Target, a carbon monoxide dehydrogenase sequence from Bacilli: MVKGIHCVELDKPVSDIWNFVSDMNNWAPLVPGYVSHQIIDDRHSVWIIHGDIGIMERTVTLNVEIVEYIETETIIFQMATSNETCKGEGYFEVEALNGTKSKMKGCLQVHIKGMIGTMVNPVLKTLIPKVGKDFTEKIAANIMDRETARATI

Starting minibinder, 93 residues: DDEEEIVEFFLFLYVFPILEKLGDGDEDIREFLLNYMSEQRRARKKRFSPRDIRRIHRELAELVDEYDDYLSEKFGEEFIEALKLLLEFLNSQ

The target site had two largely hydrophobic faces. One ran along strand and loop from Gly51 to Arg58, including Ile53, Ile55 and Met56. The other was helical, from Ile116 to Leu127. Binder helix 1 spanned both, helix 2 met the loop, and helix 4 lay against the helical face.

None of these binders was made or assayed, and all structures and binding effects are predictions. Each design was compared with the reference, the best design up to that point.

## Design 1: position 44

Binder arginine 44, which lay against target Ile55 and Met56 from helix 2, was mutated to leucine. The design came out far behind in the prediction and could not be placed reliably. Despite the hydrophobic neighbors, arginine's reach or polar tip may have mattered.

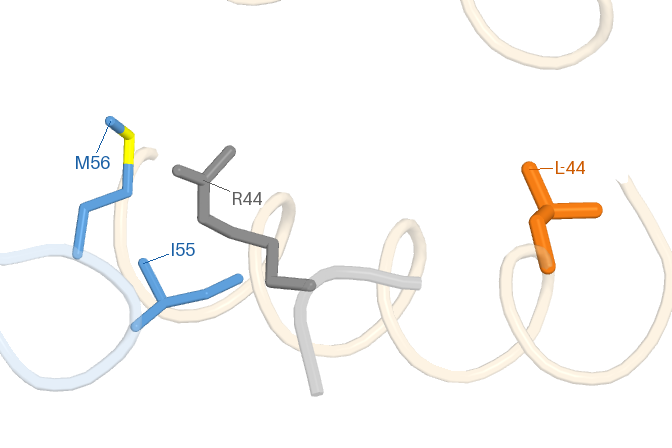
Arginine 44 to leucine, overlaid on the reference pose near Ile55 and Met56, with the old side chain gray, the new orange and the target blue. Throughout, dashed lines are the polar contacts of just the one model drawn; the discussion ignores those that don't recur across predictions.

## Design 2: position 85

Leucine 85 to arginine changed a helix 4 residue that touched target Met119. Predicted affinity decreased sharply, and the binding geometry became uncertain. A charge was probably ill suited to this nonpolar patch.

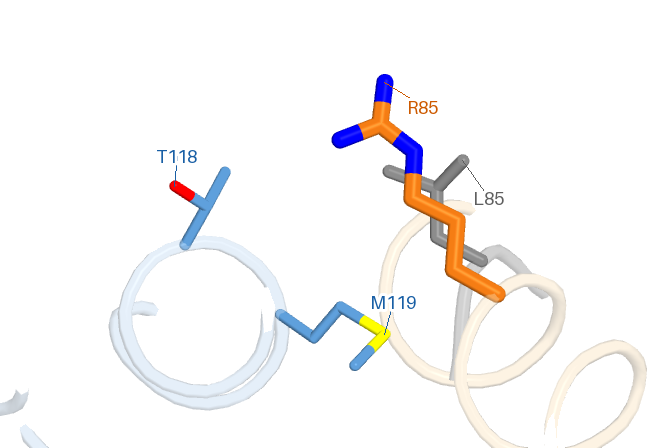
Leucine 85 to arginine, near target Thr118 and Met119.

## Design 3: position 10

In binder helix 1, phenylalanine 10 rested on target Val120, Val123 and Leu124. Its mutation to methionine was predicted to be very harmful, leaving no dependable model of the complex. Both side chains are hydrophobic, and the contacts did not explain the loss.

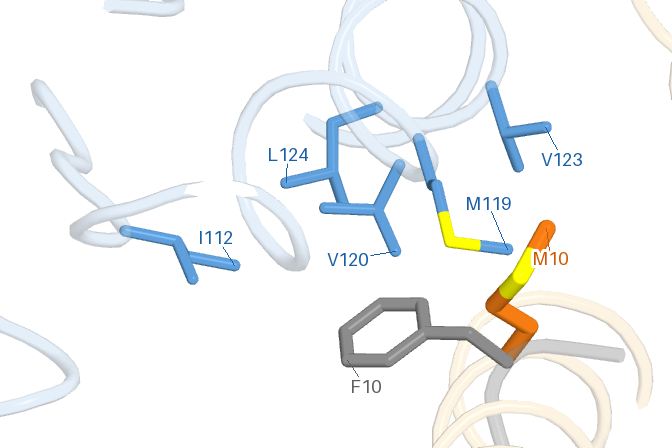
Phenylalanine 10 to methionine, near target Val120, Val123 and Leu124.

## Design 4: position 9

Phenylalanine 9 to valine replaced a helix 1 ring that covered target Gly51, Ile53, Met56, Glu57 and Arg58. The design ranked far lower, with its placement unresolved. Valine was probably too small to cover this broad surface.

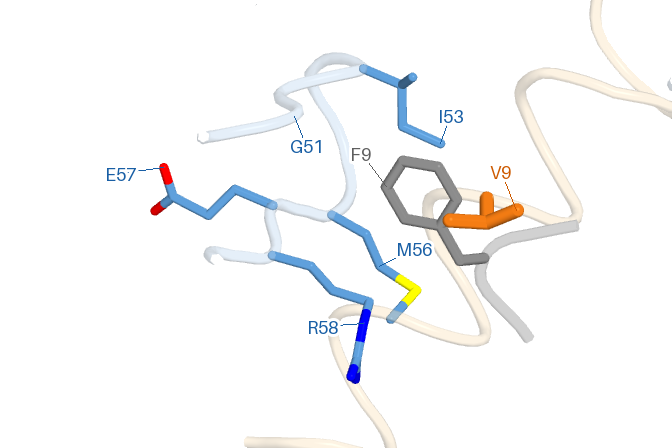
Phenylalanine 9 to valine, overlaid on the reference pose near target Gly51, Ile53 and Met56 to Arg58.

## Design 5: positions 10, 12, 44 and 82

This design combined phenylalanine 10 to tyrosine, phenylalanine 12 to leucine, arginine 44 to phenylalanine and alanine 82 to threonine. Binder Phe10 had touched target Val120, Val123 and Leu124, while Phe12 and Arg44 shared target Ile55 and Met56. Binder Ala82 had met target Met119 and Pro122.

The combination fell far behind in the prediction, without a trustworthy arrangement. Losing Arg44 may have contributed, as in design 1.

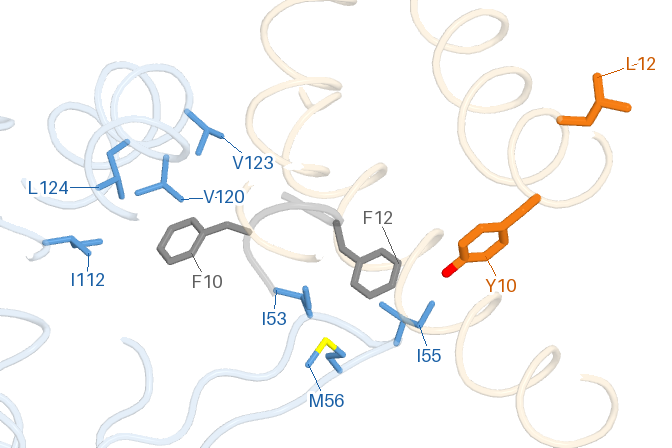
Phenylalanine 10 to tyrosine and phenylalanine 12 to leucine, overlaid on the reference pose near target Ile55, Met56, Val120 and Val123.

## Design 6: position 8

Glutamate 8, leaning on target Met56 from helix 1, was mutated to alanine. Predicted affinity dropped steeply, and no clear binding mode emerged. Glutamate's methylenes may have shielded the methionine, though that hardly explained so large an effect.

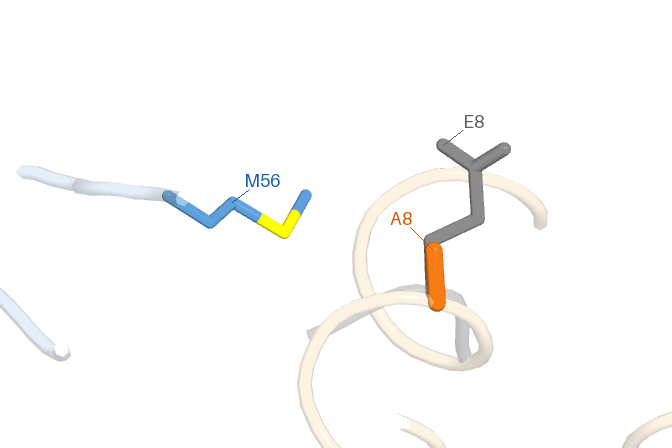
Glutamate 8 to alanine, beside target Met56.

## Design 7: position 82

Alanine 82 to glycine removed a helix 4 methyl group that touched target Met119 and Pro122. This design ranked higher and became the reference. Gly82 only grazed those residues, and binder Leu85 lost contact with Met119. The extra room may have let the helices settle differently, but no new contact accounted for the gain.

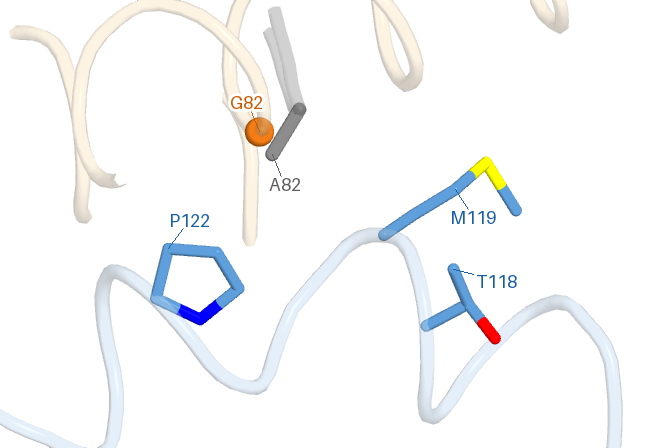
Alanine 82 to glycine, near target Thr118, Met119 and Pro122.

## Design 8: positions 3, 6, 10 and 16

Helix 1 received glutamate 3 to tyrosine, isoleucine 6 to alanine, phenylalanine 10 to isoleucine and phenylalanine 16 to tryptophan. In the reference, Glu3 met target Ile116, and Ile6 brushed target Arg58 and Ile116. Phe10 now touched target Ile112, Val120 and Leu124, and Phe16 touched target Ile53.

The set was predicted to be very harmful and gave no credible docking. The larger rings may have crowded the interface, although no mutation was isolated.

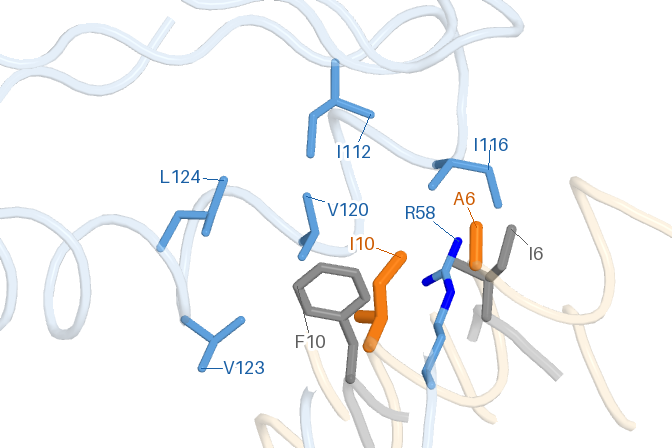
Phenylalanine 10 to isoleucine and isoleucine 6 to alanine, near target Arg58, Ile116, Val120 and Leu124.

## Design 9: positions 3, 10, 17 and 91

The mutations were glutamate 3 to aspartate, phenylalanine 10 to alanine, proline 17 to valine and asparagine 91 to isoleucine. Glu3 had touched target Ile116, and Phe10 target Ile112, Val120 and Leu124. Binder Pro17 and Asn91 had no lasting target contacts.

Predicted affinity increased, and all four mutations entered the reference. Asp3 kept target Ile116, Ala10 kept only Val120, and Val17 reached Thr126 and Leu127. Binder Ile91 stayed off the interface. Binder Val7 gained target Met119, Leu13 gained target Val123, and Arg44 hydrogen-bonded to the target Ile55 backbone, while Tyr14 lost target Pro122.

Less bulk at position 10 and removal of a helix-disrupting proline may have seated helix 1 better, but the credit belonged to the set.

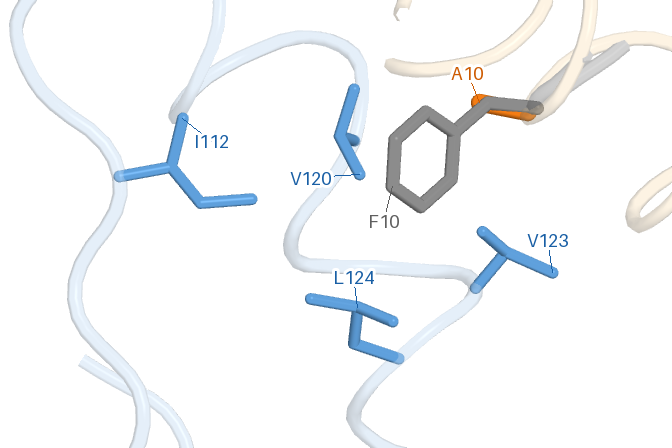
Phenylalanine 10 to alanine, near target Ile112, Val120, Val123 and Leu124.

## Design 10: positions 2, 41, 78 and 79

Aspartate 2 to tyrosine and arginine 41 to glycine accompanied glutamate 78 to leucine and phenylalanine 79 to methionine. Binder Asp2 and Glu78 had formed salt bridges with target Arg58 and Lys125, respectively. Arg41 had touched target Ile55, and Phe79 target Val123.

The design ranked much lower, and its position on the target was indeterminate. Removing both charge pairs was one plausible cause.

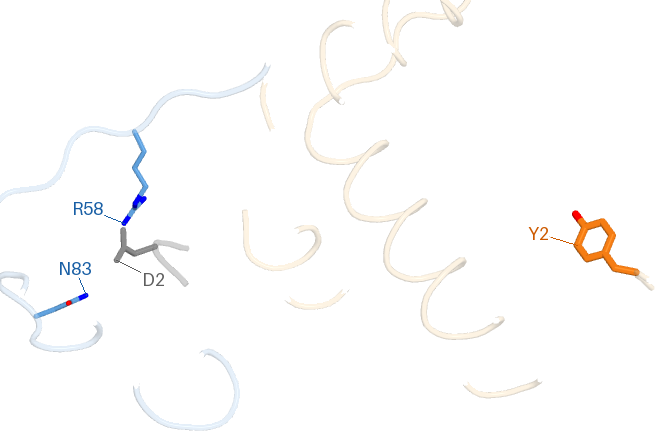
Aspartate 2 to tyrosine, overlaid on the reference pose near target Arg58 and Asn83.

## Design 11: positions 5, 13, 14 and 89

This design carried glutamate 5 to aspartate, leucine 13 to isoleucine, tyrosine 14 to alanine and phenylalanine 89 to proline. Binder Glu5 had paired with target Arg58, and Leu13 had bridged target Ile53, Val123 and Leu127. Tyr14 had hydrogen-bonded to the backbone of target Met119, on which Phe89 rested.

The prediction put it far behind, with no convincing complex. Alanine could not supply tyrosine's hydrogen bond, and proline may have distorted helix 4.

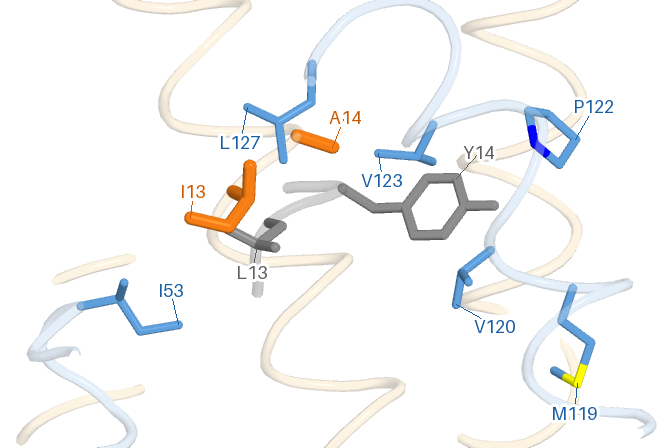
Leucine 13 to isoleucine and tyrosine 14 to alanine, near target Ile53, Met119, Val123 and Leu127.

## Design 12: position 92

Serine 92, at the end of binder helix 4 and without persistent target contact, was mutated to alanine. This was predicted to be harmless but no real improvement, so the reference kept serine. Alanine also stayed clear of the target, which probably explained the indifference.

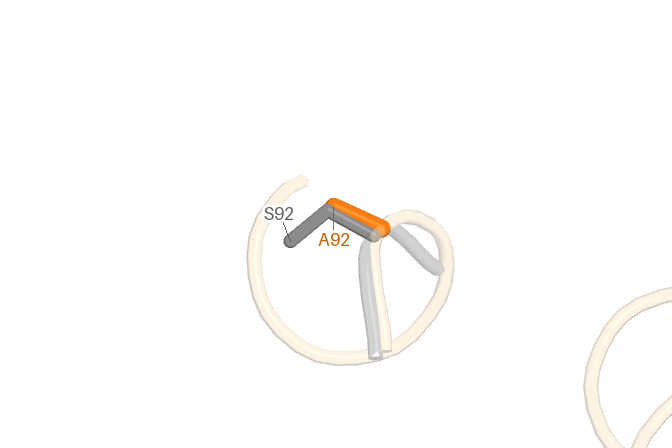
Serine 92 to alanine, with no target residue close enough to draw.

## Design 13: positions 2, 8, 12 and 41

Aspartate 2 to glutamate, glutamate 8 to glutamine, phenylalanine 12 to valine and arginine 41 to lysine were combined. The old residues had engaged target Arg58, Met56, Ile55 with Met56, and Ile55, respectively.

Predicted affinity decreased. Binder Glu2 traded the salt bridge for a hydrogen bond to target Asn83. The other new residues kept their partners, and Val12 added target Ile53, but binder Glu5 lost target Met56 and Arg44 no longer packed against target Ile55. Together, these shifts may have loosened the hold on this face.

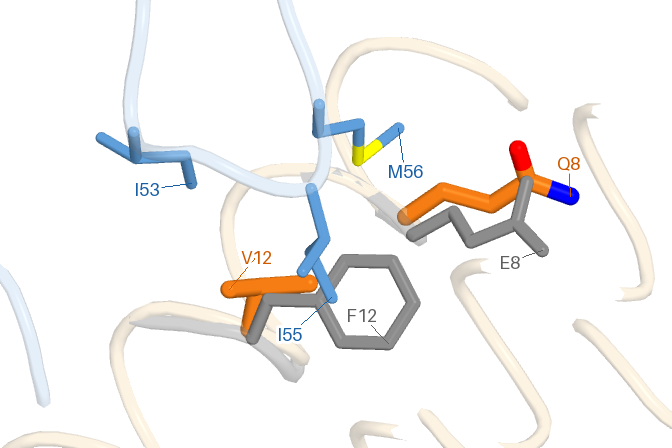
Phenylalanine 12 to valine and glutamate 8 to glutamine, near target Ile53, Ile55 and Met56.

## Design 14: position 3

Aspartate 3 to asparagine neutralized a binder residue touching target Ile116. The design ranked far lower. Asn3 kept that contact, yet binder Glu5, Val7 and Phe16 lost target Met56, Met119 and Ile53, respectively. A negative charge near a helix's N-terminus is often stabilizing, so its removal may have unsettled helix 1.

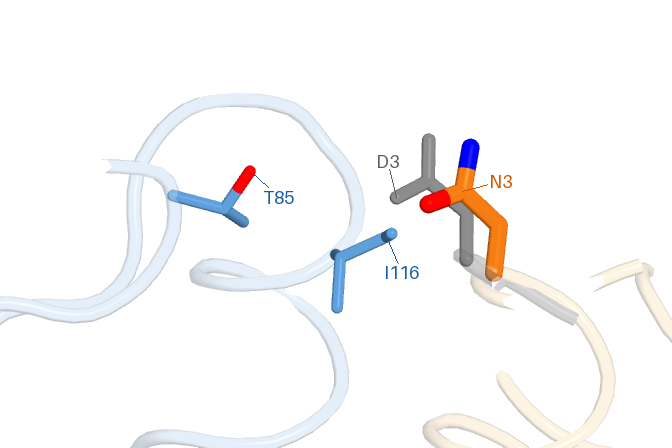
Aspartate 3 to asparagine, near target Thr85 and Ile116.

## Design 15: positions 2, 12, 13 and 79

Here aspartate 2 to glutamate joined phenylalanine 12 to histidine, leucine 13 to tyrosine and phenylalanine 79 to glutamate. Asp2 had paired with target Arg58, and the others had covered target Ile53, Ile55, Met56, Val123 and Leu127.

The combination was predicted to be strongly harmful. Binder Glu2 kept the salt bridge and added target Asn83, but His12 lost target Met56, Tyr13 lost target Ile53, and Glu79 merely skimmed target Pro122. Binder Phe9 lost target Glu57 and Arg58, and Tyr14 lost its hydrogen bond. Polar groups on hydrophobic surfaces probably outweighed new packing by binder Ile6, Ala10 and Leu86.

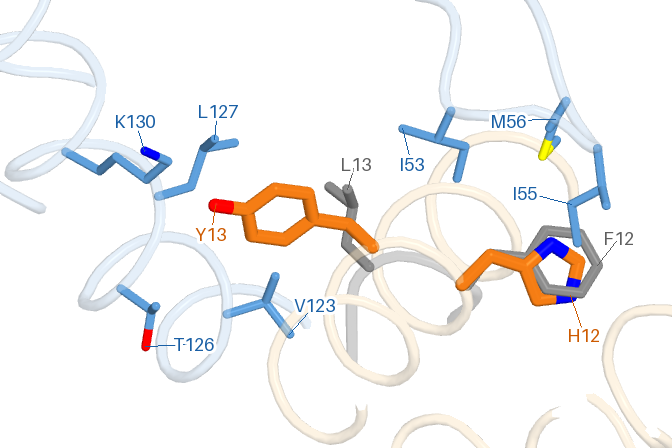
Leucine 13 to tyrosine and phenylalanine 12 to histidine, near target Ile53, Ile55, Met56, Val123 and Leu127.

## What the predictions favored

Design 9 was the best overall, with a confidently modelled interface and a rank far above the start. It carried Asp3, Ala10, Val17, Gly82 and Ile91.

Final binder: DDDEEIVEFALFLYVFVILEKLGDGDEDIREFLLNYMSEQRRARKKRFSPRDIRRIHRELAELVDEYDDYLSEKFGEEFIEGLKLLLEFLISQ

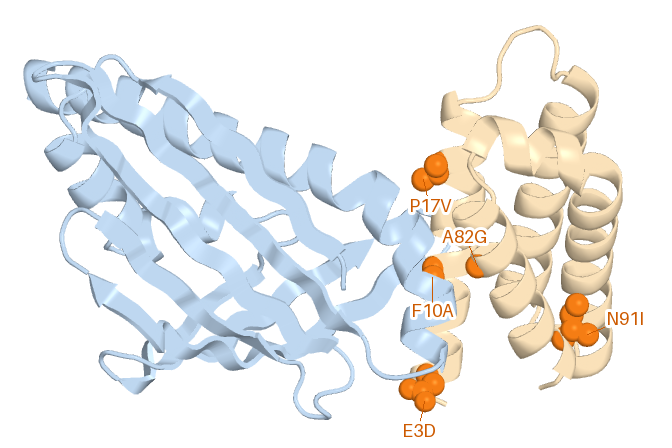
The final complex, with the target pale blue, the binder pale orange and side chains differing from the start as orange spheres.

Against the target's strand and loop, the predictions favored a broad aromatic at binder position 9, glutamate at 8 and a long, polar arginine at 44. Facing the target's helical patch, they favored an acid at 3 and glycine at 82.

Evidence from grouped mutations was less specific. It supported a small Ala10 with Val17, hydrophobic Phe12, Leu13 and Phe79, and Tyr14 as a hydrogen-bond donor. It was also consistent with keeping acids at binder positions 2, 5 and 78, opposite target Arg58 and Lys125.

The changes to avoid, according to the predictions, were shrinking binder Phe9 or Glu8, making Arg44 hydrophobic, neutralizing Asp3, and placing a positive charge at 85 beside target Met119. Even mutations that looked conservative could carry a large predicted cost.